# Nanobody mutations against BasR

The target is the transcriptional regulatory protein BasR from Enterobacteriaceae.

Target sequence: MIRRYQGHSDNLLSDGDLTLNLQTQQVLQQSRPVEVTPKEFALLTRLIMRTGQTVHRETLQQDIYSWQDDPGSNTLEVHIHNLRRKLGRDRIKTVRGVGYRLESQK

Starting nanobody, numbered sequentially along the chain: QVQLVESGGGLVQAGGSLRLSCAASGFTLDKLAMAWFRRAPGKEREFVAAITFAGVIPFYTDSVKGRFTISRDHAKNTVSLQMNSLRPEDTAVYYCAATTLPSKKLTVESFNYWGQGTRVTVSA

All structures and outcomes here are computed, and none has been confirmed by experiment.

## Step 1: I57F

Q: What does an aromatic ring do at position 57 of the binder's CDR2?

A: Predicted affinity rises, making this the current lead. The starting design has no reliable placement, whereas Phe57 settles against target Pro38, Lys39, Ile64 and Ser66. The ring probably covers this patch better than branched isoleucine.

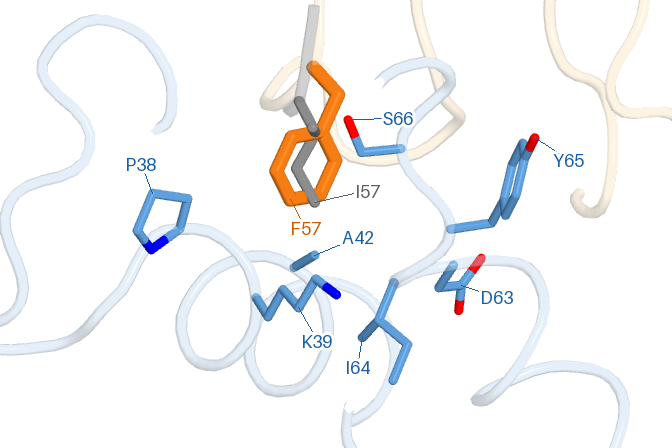
I57F, old side chain gray and new orange, with target residues including Pro38, Lys39, Ile64 and Ser66 in blue. Dashes in these pictures mark polar contacts in a single prediction; the description keeps to bonds found in a majority of the models.

## Step 2: I51Q

Q: How does polar glutamine fare in place of CDR2's Ile51?

A: It ranks worse. Ile51 only grazes target Trp67, yet the binding mode becomes uncertain without it, so it may support the nanobody's own structure.

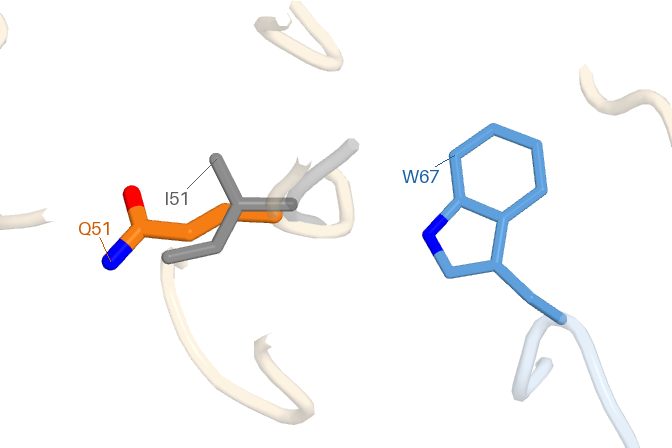
I51Q beside target Trp67.

## Step 3: T52V

Q: What if CDR2's Thr52 trades its hydroxyl for a methyl group?

A: Predicted affinity falls sharply. Thr52 rests against target Trp67, while the valine variant cannot be placed reliably. Their similar sizes suggest that polarity matters here.

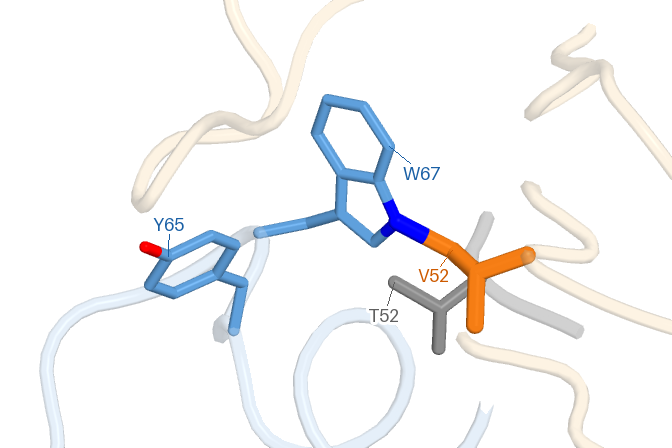
T52V with target Tyr65 and Trp67.

## Step 4: L106F

Q: What follows from enlarging CDR3's Leu106 to phenylalanine?

A: The modelled interaction gets weaker. Leucine lies against target Trp67, and no dependable complex emerges with the ring, which may crowd the tryptophan.

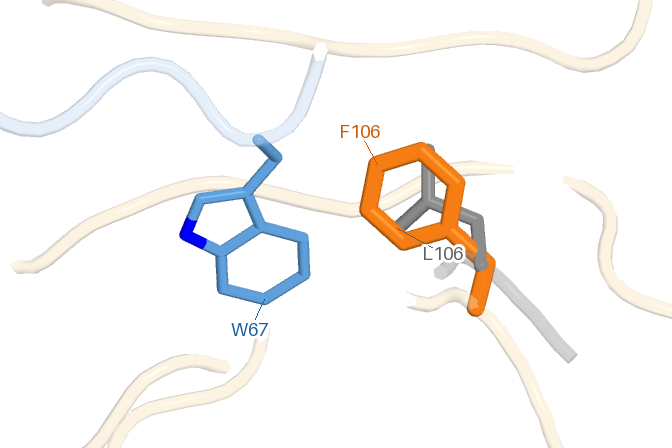
L106F next to target Trp67.

## Step 5: T52M

Q: Does long, flexible methionine suit binder position 52?

A: It is predicted to impair binding severely. Threonine's contact with target Trp67 gives way to an uncertain arrangement. Added length and lost polarity could both contribute.

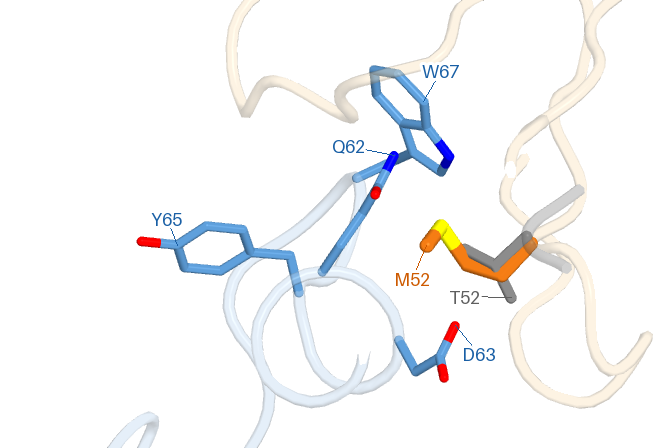
T52M among target Gln62, Asp63, Tyr65 and Trp67.

## Step 6: P58T

Q: What happens when CDR2's Pro58 becomes threonine?

A: Predicted affinity increases, and the mutation is kept. Proline has no consistent target contact, and threonine only brushes target Trp67. That explains little, though removing proline's backbone constraint may help the loop settle.

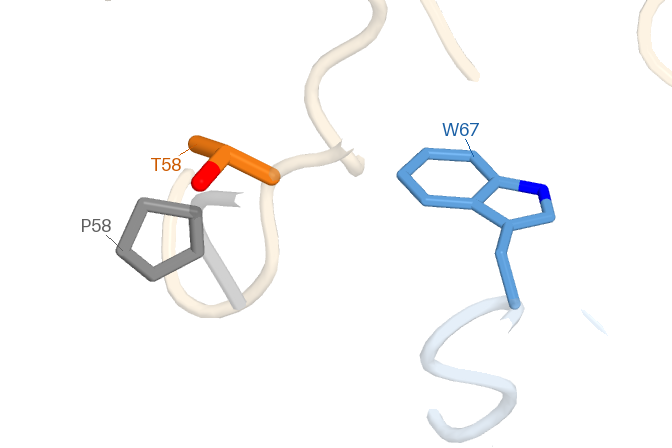
P58T near target Trp67.

## Step 7: F57Y

Q: How does the design respond to a hydroxyl on its Phe57 ring?

A: It ranks far worse. Phenylalanine fits against target Pro38, Lys39, Ile64 and Ser66, but tyrosine leaves the complex poorly defined. The patch may lack room or a hydrogen-bond partner for the hydroxyl.

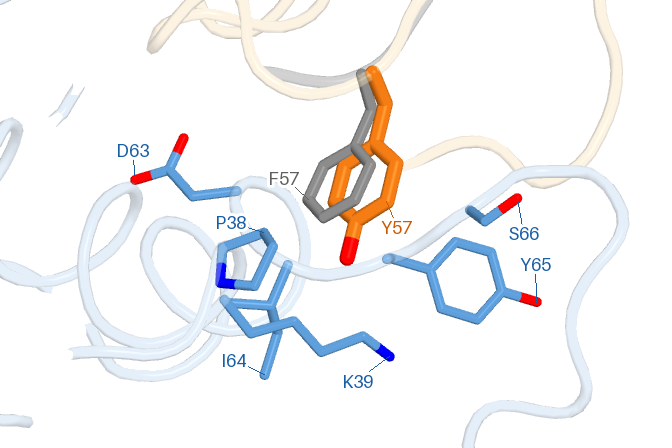
F57Y with target Pro38, Lys39, Ile64 and Ser66.

## Step 8: A50D

Q: What does an acidic side chain do in place of CDR2's Ala50?

A: Predicted affinity decreases steeply. Alanine sits against target Trp67, and the aspartate variant finds no convincing placement. Burying a charge beside that ring is probably costly.

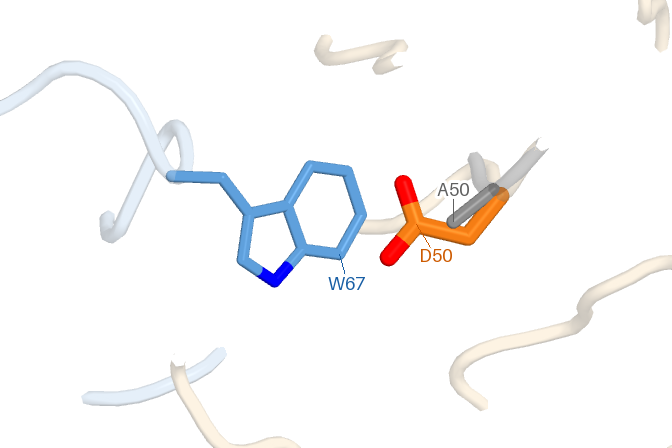
A50D laid onto the earlier design's pose, beside target Trp67.

## Step 9: S103D

Q: How about aspartate in place of CDR3's Ser103?

A: Predicted affinity falls. Serine lightly touches target Gln62, while aspartate skims Tyr65 and Trp67 as the nanobody shifts. Binder Leu32 loses its packing with target Gln62, as does binder Phe57 with target Ile64, which plausibly explains the decline.

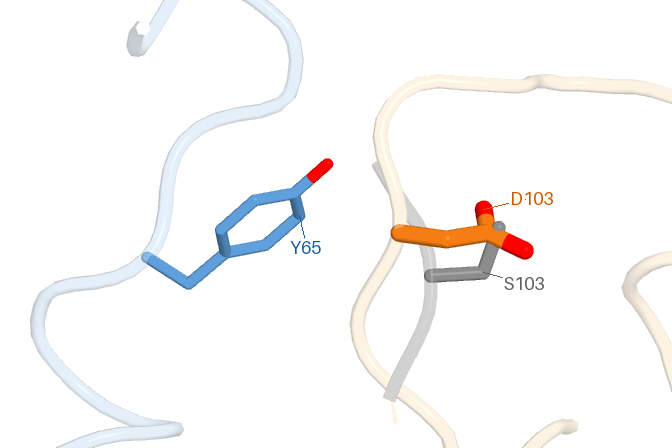
S103D near target Tyr65, with the old binder laid onto the new pose.

## Step 10: T52L

Q: How does leucine compare with threonine at binder position 52?

A: The modelled interaction gets much weaker. Where threonine meets target Trp67, leucine yields no trustworthy arrangement. Like valine and methionine, it lacks a polar group that this site seems to need.

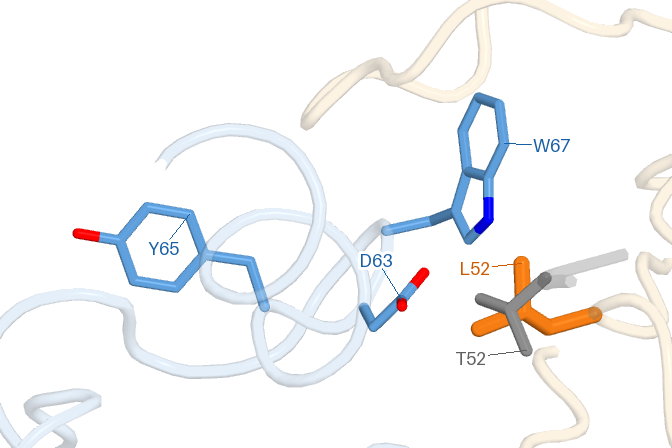
T52L with target Asp63, Tyr65 and Trp67.

## Step 11: F57M

Q: What if methionine replaces the binder's Phe57?

A: The variant ranks far worse. Without the ring against target Pro38, Lys39, Ile64 and Ser66, the nanobody's position becomes unclear. Hydrophobicity alone appears insufficient, as isoleucine also suggests.

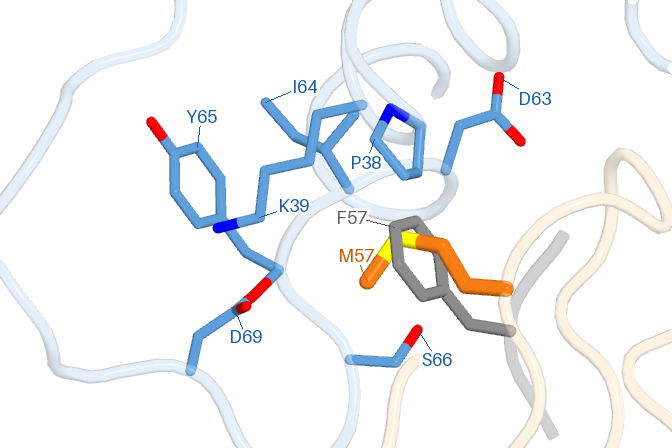
F57M amid target Pro38, Lys39, Ile64 and Ser66.

## Step 12: K31I

Q: What comes of exchanging CDR1's charged Lys31 for isoleucine?

A: The mutation is predicted to improve binding and joins the current lead. Both residues make a backbone hydrogen bond to target Arg46. Binder Leu29 now makes one too and meets target Met49, while binder Ala75 reaches target Asp10. Binder Thr52 and Phe57 lose contact with target Trp67 and Ser66, respectively. Removing a positive charge may let CDR1 settle nearer the arginine.

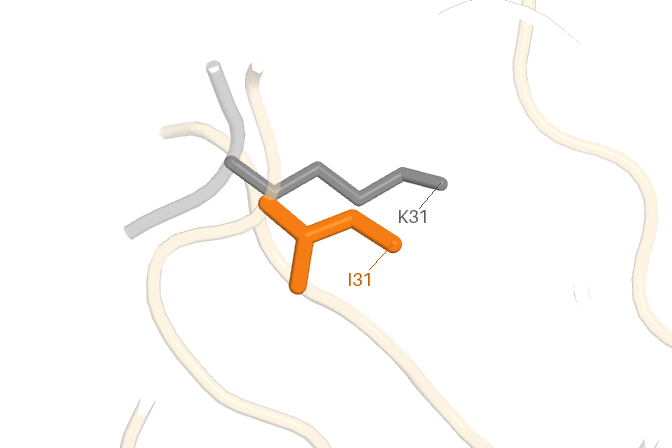
K31I, with no target residue close enough to be drawn.

## Step 13: F53Y

Q: How does tyrosine fare in place of CDR2's Phe53?

A: Predicted affinity decreases. Either ring lies against target Thr45, Arg46 and Met49, so the contacts do not explain the difference. Partial burial of the hydroxyl is one possibility.

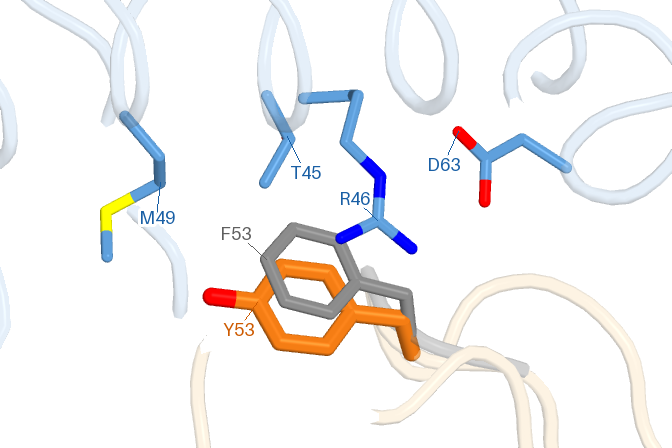
F53Y with target Thr45, Arg46, Met49 and Asp63.

## Step 14: L32N

Q: What changes when CDR1's Leu32 becomes asparagine?

A: Predicted affinity is about the same, and the current lead keeps leucine. Leucine touches target Thr59 and Gln62, asparagine only Gln62. Target Trp67 regains binder Thr52 but loses binder Phe111 and a backbone hydrogen bond from binder Lys105. These changes may roughly cancel.

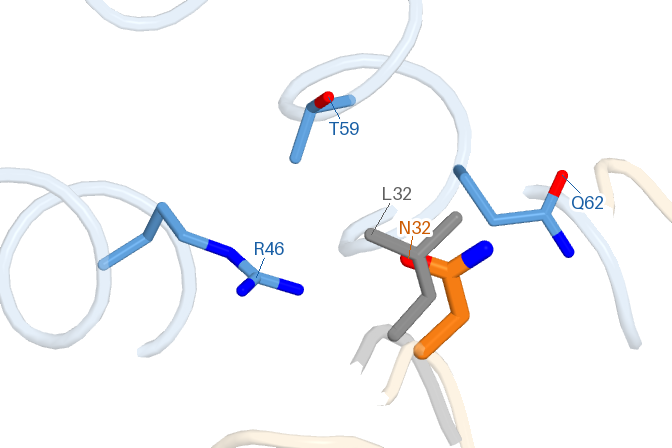
L32N near target Arg46, Thr59 and Gln62.

## Step 15: K104R

Q: What does arginine, with the same charge, do in place of CDR3's Lys104?

A: The modelled interaction gets stronger, and arginine is carried forward. Lysine scarcely reaches target Trp67, whereas arginine lies against target Tyr65, perhaps because its flat guanidinium group suits the ring. Binder Thr52 and Phe57 recover target Trp67 and Ser66, respectively, although binder Lys105 and Phe111 lose their Trp67 contacts.

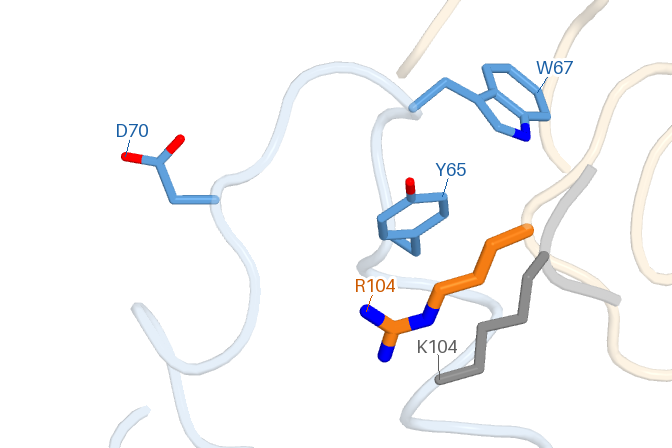
K104R with target Tyr65, Trp67 and Asp70.

## Step 16: T52N

Q: Does asparagine suit binder position 52?

A: It ranks better and is kept. Like threonine, it rests on target Trp67, but it adds a hydrogen bond to the backbone of target Asp63. Binder Val56 also trades target Pro38 for Gln25. The new bond, unavailable to the nonpolar substitutes, is a likely source of the gain.

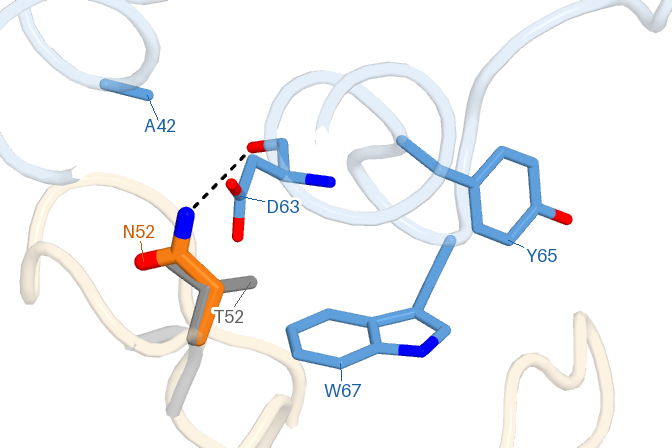
T52N among target Ala42, Asp63, Tyr65 and Trp67.

## I57F+P58T+K31I+K104R+T52N

This combination is the best design overall. It ranks far better than the start and has a confidently predicted interface.

Final sequence: QVQLVESGGGLVQAGGSLRLSCAASGFTLDILAMAWFRRAPGKEREFVAAINFAGVFTFYTDSVKGRFTISRDHAKNTVSLQMNSLRPEDTAVYYCAATTLPSRKLTVESFNYWGQGTRVTVSA

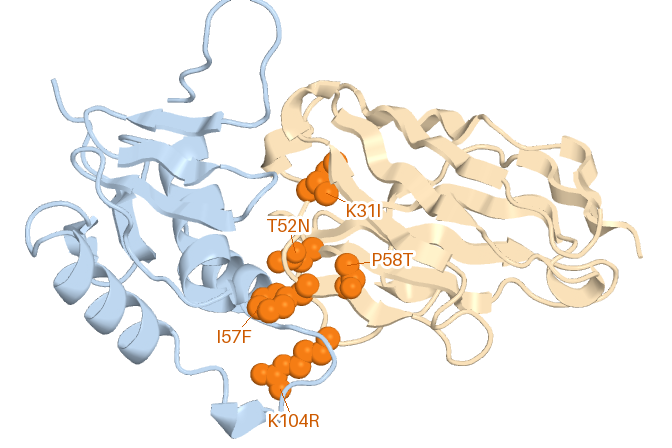
The whole final complex, target pale blue and binder pale orange, with side chains that differ from the start as orange spheres.

## What BasR wants from a binder

The predictions favor an interface built on CDR2, with binder Ala33, Ala50, Asn52, Phe57, Phe59 and Leu106 surrounding target Trp67. Position 52 does best with a compact polar side chain able to hydrogen-bond to the target backbone. Phenylalanine is preferred at both 53 and 57, and threonine over proline at 58.

In the other loops, the predictions favor isoleucine over lysine at 31 and arginine at 104, against target Tyr65. CDR1 hydrogen-bonds to target Arg46 and Arg50 through its backbone, and binder Asp30 forms a salt bridge with Arg50. Framework Asp73 and Ala75 hydrogen-bond to target Asn11. No mutation directly tests the salt bridge or these framework bonds.

The changes to avoid in the binder are nonpolar residues at 52, tyrosine at 53 or 57, isoleucine or methionine at 57, aspartate at 50 or 103, glutamine at 51 and phenylalanine at 106.